The target was a DUF7674 domain-containing protein from Paenibacillus, possibly a single domain of the full protein. Its binding site was a largely helical surface with flanking loops, addressed here by a 90-residue minibinder.

Target sequence: MTHLQEEWEHLMLARLEDRFPVFDHVYELDDDLVYVRYGGFGSFVQAVIHLATHGSEIEDSLHIQIIKSAYTDRRRLEQELRRIFQFVEELFQDSDERTRDILNCCIFEALMGSKTAEKVLFQYVSAEIAAYYKSIHW

Starting binder: MLEEIRRLLEEIEAALREGDREEMKRLVRRIVEIIEENGLVKLRMAFRKLKDKIENEEDPEKIEEAIYFARFKLDRYIELLRSSDEVVNN

A model of the two together, with the target as the first chain:
Amino acid sequence: MTHLQEEWEHLMLARLEDRFPVFDHVYELDDDLVYVRYGGFGSFVQAVIHLATHGSEIEDSLHIQIIKSAYTDRRRLEQELRRIFQFVEELFQDSDERTRDILNCCIFEALMGSKTAEKVLFQYVSAEIAAYYKSIHW
Amino acid sequence: MLEEIRRLLEEIEAALREGDREEMKRLVRRIVEIIEENGLVKLRMAFRKLKDKIENEEDPEKIEEAIYFARFKLDRYIELLRSSDEVVNN
Repeated sequence: MTHLQEEWEHLMLARLEDRFPVFDHVYELDDDLVYVRYGGFGSFVQAVIHLATHGSEIEDSLHIQIIKSAYTDRRRLEQELRRIFQFVEELFQDSDERTRDILNCCIFEALMGSKTAEKVLFQYVSAEIAAYYKSIHW
Repeated sequence: MLEEIRRLLEEIEAALREGDREEMKRLVRRIVEIIEENGLVKLRMAFRKLKDKIENEEDPEKIEEAIYFARFKLDRYIELLRSSDEVVNN
């Protein structure tokens, strides 16, 4: 294991851990694997979008139920969406190819295939990010 | 078909413990083939990463990490399909 790779992994995990306490509580992964942790964050993003667009009519998983209790109204969900996509903007502006790969494989992939999720993404991100997302070959 | 992918992934993990790289290659190529034949685009990136690690990576710990990511993605995909079946059947 190279020190540069290990340093990048530590920075990416810390970056996520500092920003999203509800995610950290709901998706308590014991694994410090950066791809798995960010994969879990992608699932969290999908869940927040689901609740923001469908409300609480659909009872799905324990994860959805826990998120409902943390975000008791639409204003809180919209605040979390703004925080999520500000973080996505920060990841996108990072020049590291490994960080871009995380963004593609873990976050954008979680939204792929859902017109509703993609519409929310396009509402919150810059035109540059929207164009980039549309250019990905899945 | 998703249960076959899960079974093949378990066999890859066993092959890793035996150090049998040629068996891991055979198994992951079969998984990628299933993914492409059935249009499972949400699994494509994770399993292509696993295939690349199996073919090119000397460190078995890095191969194991790719197995965990692929399993995570498979589990999330199965959960997604269960939710979609309840909502979008028309």

All structures and binding changes were computed, with none measured in the laboratory. Each mutant was compared with the reference, the best design up to that point, initially the starting binder. Mutations always refer to the binder, and target residues are identified as such.

The first mutant was R44S+F69V+S83D. R44 had packed on target W138 and hydrogen-bonded to its backbone, F69 had lain against target Y35, V36 and C106, and S83 had no stable partner. Predicted binding dropped sharply. The model could not place this binder reliably, so no new contacts could be read, although shrinking two packing side chains was a plausible cause.

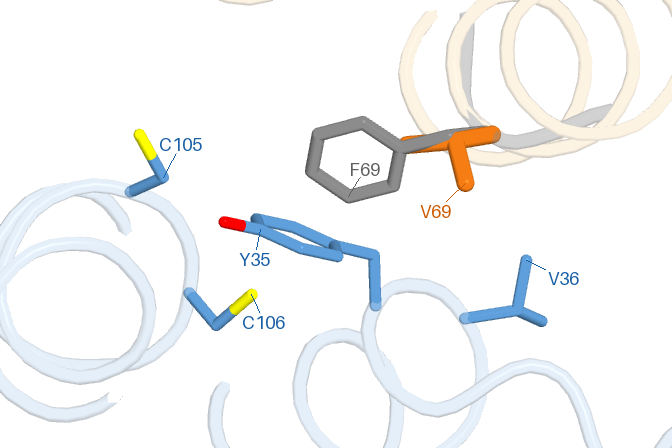
F69V, overlaid on the reference pose near target Y35, V36, C105 and C106, with the old side chain gray, the new one orange and target residues blue. Each close-up shows one of several predicted models, with close polar atoms joined by dashes; a bond that most other predictions lack is treated as absent in the text.

In R44L+F72Q+R76M, R44 was replaced along with F72, which covered target V36, G39 and G40, and R76, which hydrogen-bonded to target S43. This binder was expected to bind much worse. The pose shifted and L44 found no lasting contact, while M76 merely packed on target S43. Q72 hydrogen-bonded to the backbone of target V36 but left G40 uncovered. Glycines expose a flat patch of helix, which probably suited an aromatic ring better.

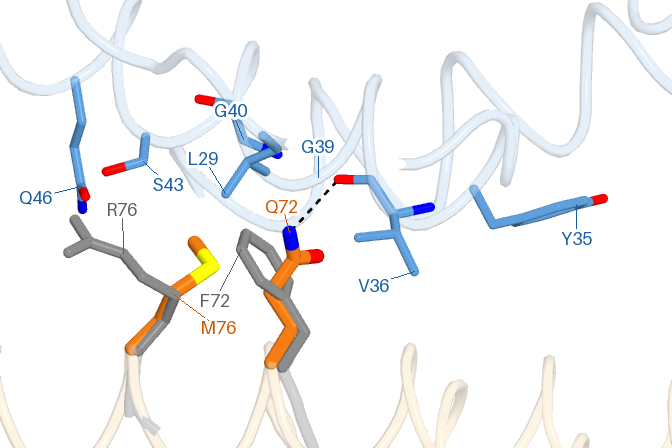
F72Q and R76M with target V36, G39, G40 and S43.

K42R+K49A+L80R altered two lysines and a leucine that grazed target Q46. K42 had bonded to the backbone of target E109 and M112 and formed a salt bridge with E109; K49 had packed on target Y35 and C105 and paired with D101. The computed effect on affinity was strongly detrimental. No dependable pose emerged. Alanine could not preserve the D101 salt bridge, but its share of the loss was unknown.

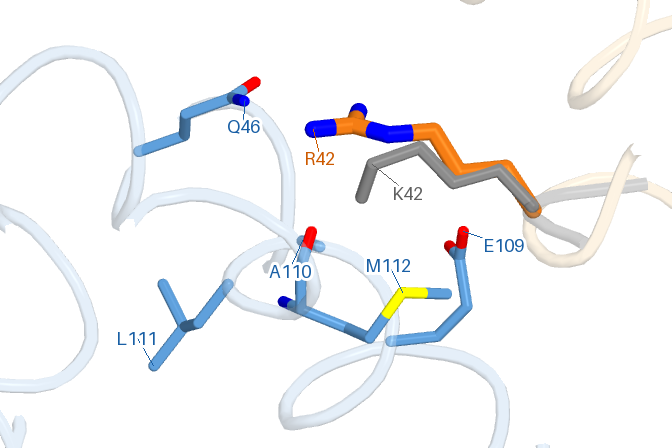
K42R, overlaid on the reference pose near target E109, A110 and M112.

L43I+R44H+D85F changed R44, the partner of target W138, and two loop residues without regular contacts. Binding rose, according to the model, and this mutant became the reference. H44 still packed on target W138, now joined by binder E36 and V41, and the backbones of H44 and M45 hydrogen-bonded to target E109. I43 only brushed that glutamate, and F85 remained free. The start of helix 3 seemed better seated, since the exposed amides of a helix's first turn suit a carboxylate, but no single mutation could be credited.

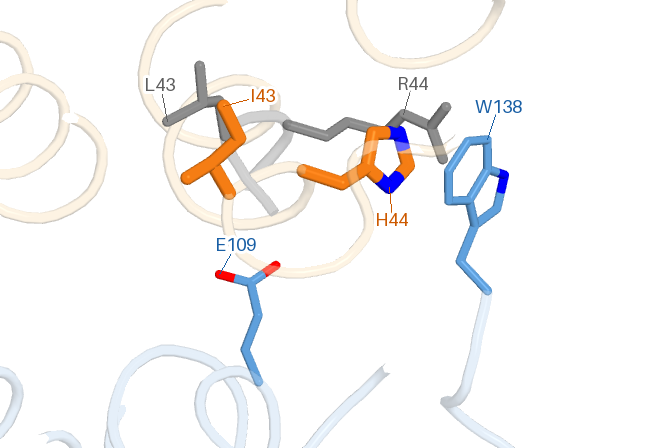
R44H and L43I with target E109 and W138.

M45K replaced a methionine nestled among target N104, C105, E109 and M112. With this change, the binder was predicted to bind far worse. K45 packed only on target C105 and W138, the pose moved, and H44 lost its hold on target E109 and W138. The pocket apparently preferred a flexible, nonpolar chain to a charge, despite the nearby glutamate.

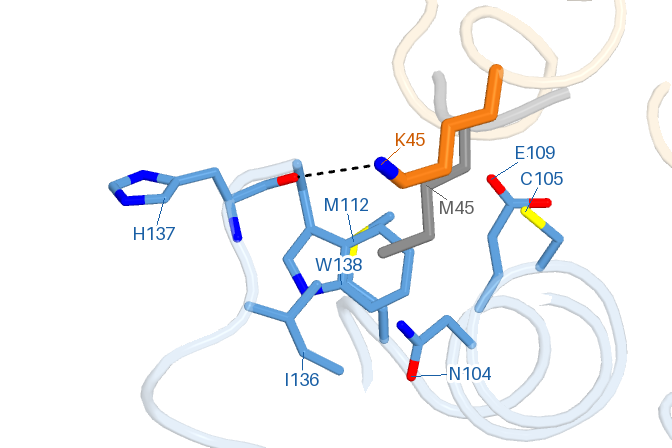
M45K with target N104, C105, E109, M112 and W138.

Next came K42P+Y68N+F69I. K42 had bonded to the backbone of target A110 and M112, Y68 had hydrogen-bonded to target D31 and packed on L33 and V36, and F69 had rested on target Y35, C105 and C106. The modelled effect on affinity was severely detrimental. The binder had no reliable placement. Proline cannot donate hydrogen bonds and two aromatic rings were gone, any of which might have mattered.

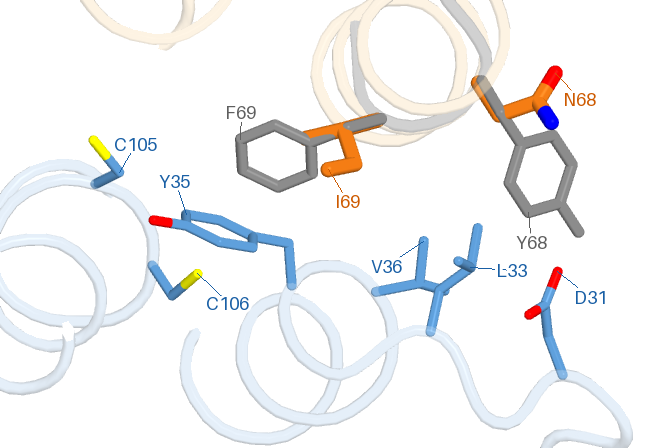
F69I and Y68N, overlaid on the reference pose near target D31, Y35, V36 and C106.

K42R+Y68F+L80G revisited K42 and Y68 and removed the leucine lying against target Q46. Binding dropped in the model. R42 kept the bond to target M112 but not to A110, F68 touched only target L33, and G80 made no steady contact. Even the two conservative substitutions each shed a hydrogen bond, which may have contributed.

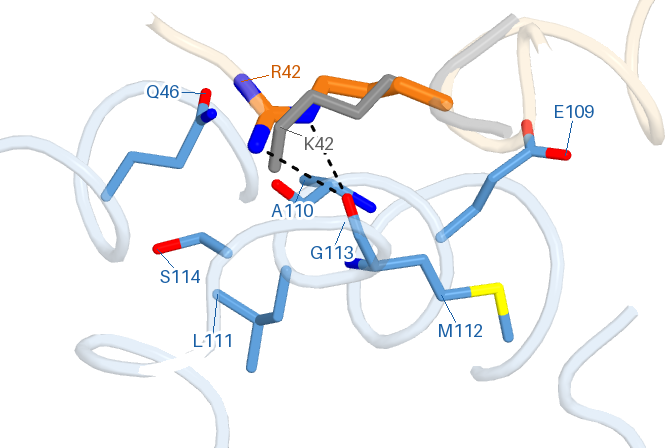
K42R with target A110, M112 and S114.

V88G trimmed a tail residue that had no consistent contact. The binder was expected to bind about equally well, and the reference was retained. G88 was also unengaged, suggesting that this side chain contributed little at that stage.

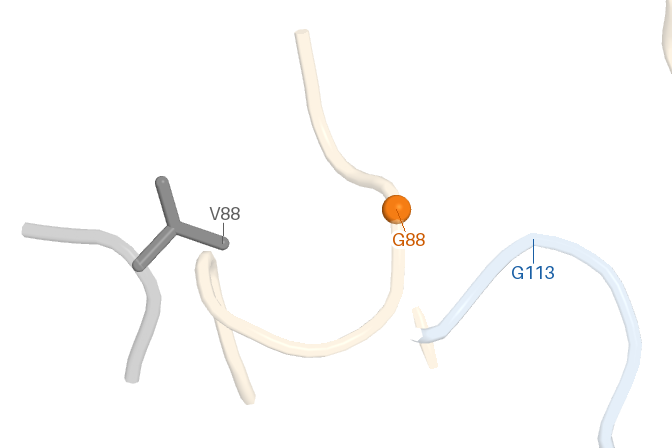
V88G near target G113, with the old binder overlaid on the new pose.

M45R returned to the methionine held by target N104, C105, E109 and M112. The predicted effect on affinity was highly detrimental. R45 packed only on target C105 and E109, the pose shifted, and H44 again lost both partners. A second isolated substitution thus suggested that this pocket tolerated positive charge poorly.

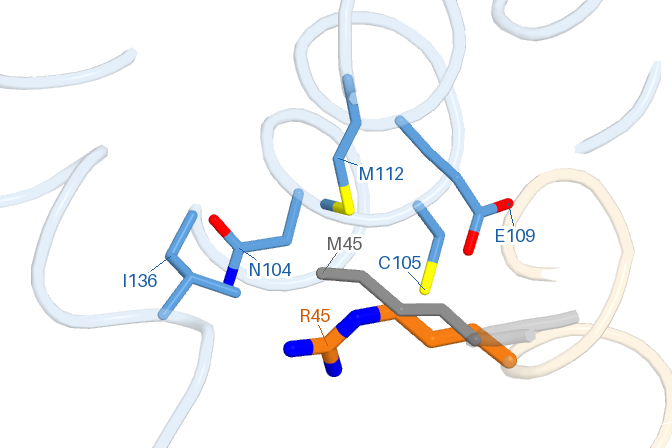
M45R with target N104, C105, E109 and M112.

G39S added a side chain to a binder loop residue that skimmed target W138. Modelled binding held steady, and the mutation was not kept. S39 made the same marginal contact, so there appeared to be room for serine but little for it to do.

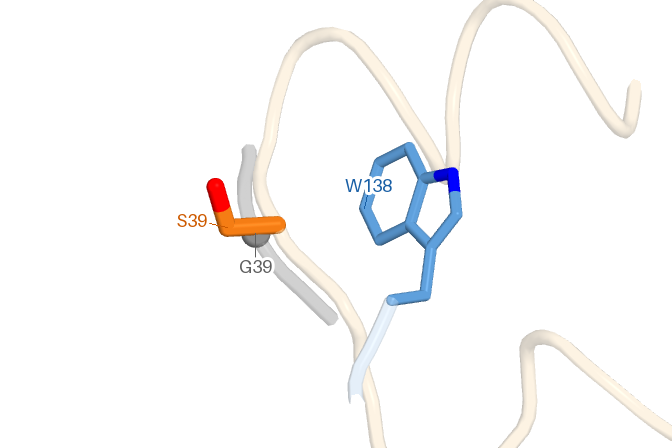
G39S with target W138.

E79R reversed the charge of a residue lightly touching target S61 and H63. This binder was predicted to bind worse. R79 found no stable partner, and packing was lost between K42 and target M112 and between L80 and target Q46. The local contacts did not explain these wider changes.

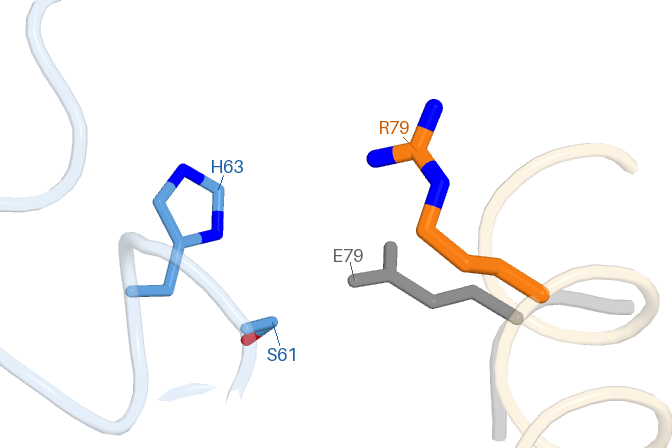
E79R with target S61 and H63.

I35V+E79A+L80V shortened three residues: I35 had grazed target W138, E79 had bordered target S61 and H63, and L80 had packed on target Q46. The computed effect on affinity was very detrimental. The model gave no trustworthy pose, and such modest contacts did not readily account for so large a loss.

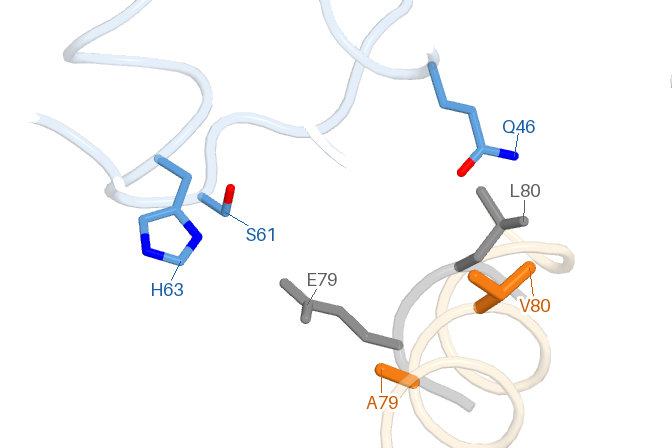
L80V and E79A with target Q46, S61 and H63.

S84G changed a residue just beyond helix 4 that had no steady contact. Predicted binding rose, making this the new reference. G84 itself stayed clear of the target, but F85 now packed on target H50, V88 formed a backbone hydrogen bond with target G113, and K42 bonded to target S114. Glycine permits backbone angles unfavorable to other residues, and probably let the tail turn toward the surface.

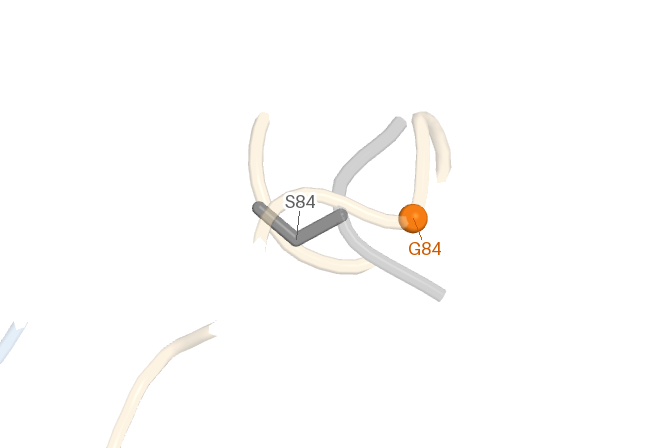
S84G, with no target residue near enough to be drawn.

In I35T+V41A+L80F, I35 and V41 had both packed on target W138, V41 also on M112, and L80 had only brushed target Q46. The binder was expected to bind much worse. F80 packed on target Q46, but neither T35 nor A41 held target W138. E36 lost it too, and H44 lost its bond to target E109. Thinning the nonpolar cover around the tryptophan likely loosened this region.

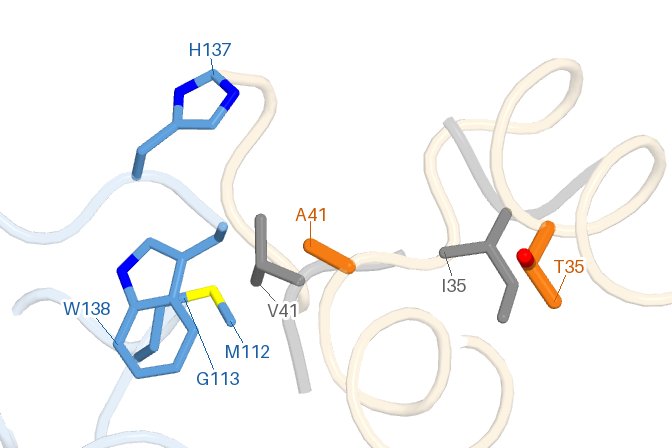
V41A and I35T with target M112, H137 and W138.

L40I+K42N+S83L involved two marginal contacts, L40 with target W138 and S83 with target E59, while K42 had bonded to target A110, M112 and S114. The modelled effect on affinity was beneficial, and the mutant became the reference. N42 hydrogen-bonded to the backbone of target E109, A110 and M112, L83 packed on target E59 and S61, and I40 remained peripheral. V41 gained target H137, V87 reached target G113, and the A46 backbone bonded to target E109, although R76 lost its bond to target S43. A compact amide plausibly fitted the target's backbone well, but its contribution was not isolated.

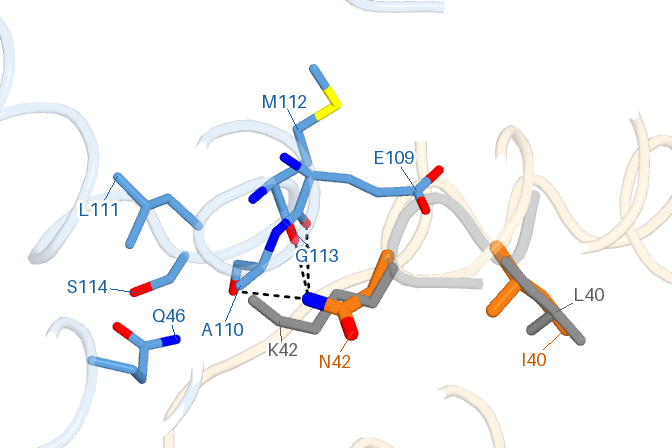
K42N and L40I with target E109, A110, M112 and S114.

M45Q+R76E+F85Q altered M45, whose pocket now included target I136; R76, in slight contact with target S43; and F85, which lay on target Q46, A47 and H50. Binding fell steeply, according to the model. Q45 hydrogen-bonded to target E109 and E76 to target S43, but Q45 no longer packed on target N104, M112 or I136, and Q85 disengaged. The new polar bonds apparently could not repay the lost packing.

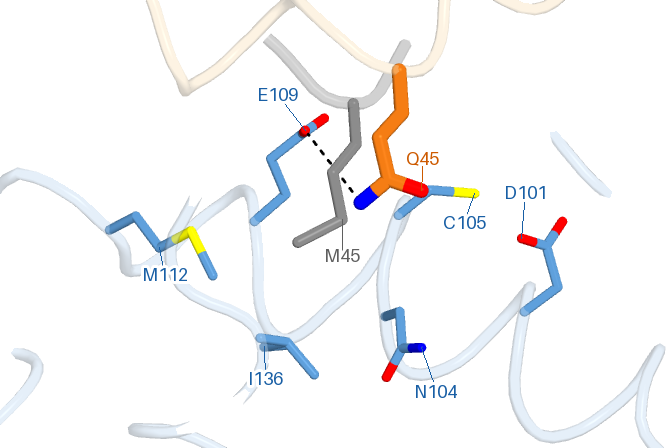
M45Q with target N104, C105, E109, M112 and I136.

M45H+Y68E+L83A changed the same methionine, the tyrosine bonded to target D31, and the leucine against target E59 and S61. This binder was predicted to bind far worse. H45 hydrogen-bonded to target D101 but packed only on C105, E68 sat close to the like-charged target D31, and A83 merely grazed target I58. Charge repulsion and poorer packing could both have contributed.

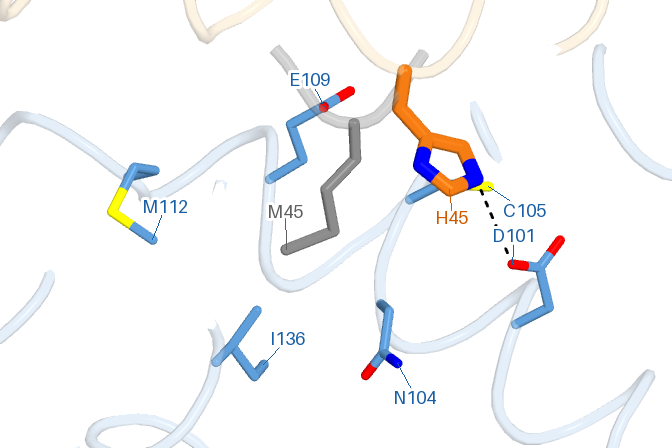
M45H with target D101, C105, E109 and M112.

N42Y+I43H+H44L replaced three consecutive residues. N42 had bonded to the backbone of target E109, A110 and M112, I43 had skimmed target E109, and H44 had engaged target E109 and W138. The expected effect on affinity was strongly detrimental. All three replacements made only faint contact with target E109, and M45 lost target M112. R76 regained target S43, but that presumably could not offset the dismantled hydrogen-bond network.

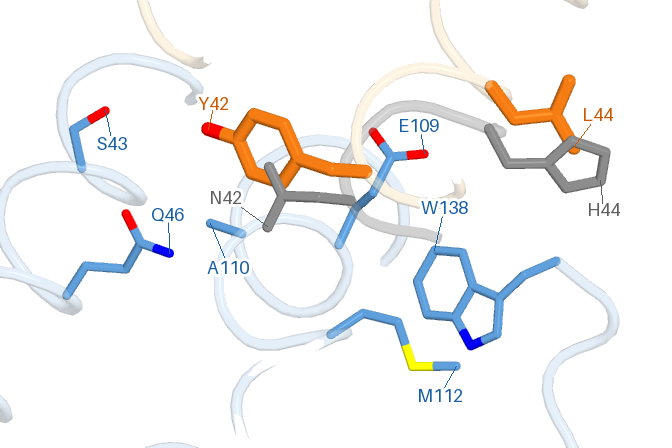
N42Y and H44L with target E109, A110, M112 and W138.

The best design therefore carried L43I+R44H+D85F, S84G and L40I+K42N+S83L. Its interface was modelled with confidence, and it was predicted to bind far better than the starting binder.

Final binder: MLEEIRRLLEEIEAALREGDREEMKRLVRRIVEIIEENGIVNIHMAFRKLKDKIENEEDPEKIEEAIYFARFKLDRYIELLRLGFEVVNN

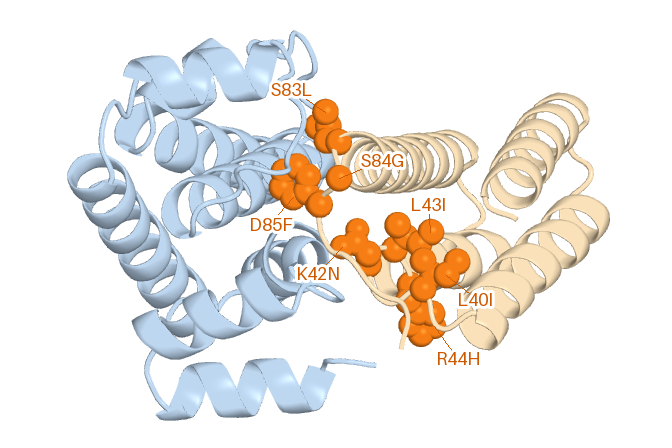
The final complex, with the target pale blue, the binder pale orange and side chains differing from the start as orange spheres.

The predictions favored a binder anchored around target E109. They supported methionine at binder position 45, filling the pocket of target N104, C105, M112 and I136; a compact hydrogen-bonding side chain such as asparagine at 42; and backbone bonds from 44 to 46 to the glutamate. V41 and H44 covered target W138. On helix 4, the favored designs kept aromatic Y68, F69 and F72 over target D31, Y35, V36 and the glycine patch, flanked by salt bridges from K49 to target D101 and K73 to target E109. Glycine at 84 appeared to let F85 reach target H50, with leucine at 83 adding packing.

The clearest change to avoid was a positive charge at 45. Mutants with polar residues there, smaller side chains around target W138, lost aromatic rings or an acid beside target D31 were also predicted to bind worse, although those changes were only tested in combination.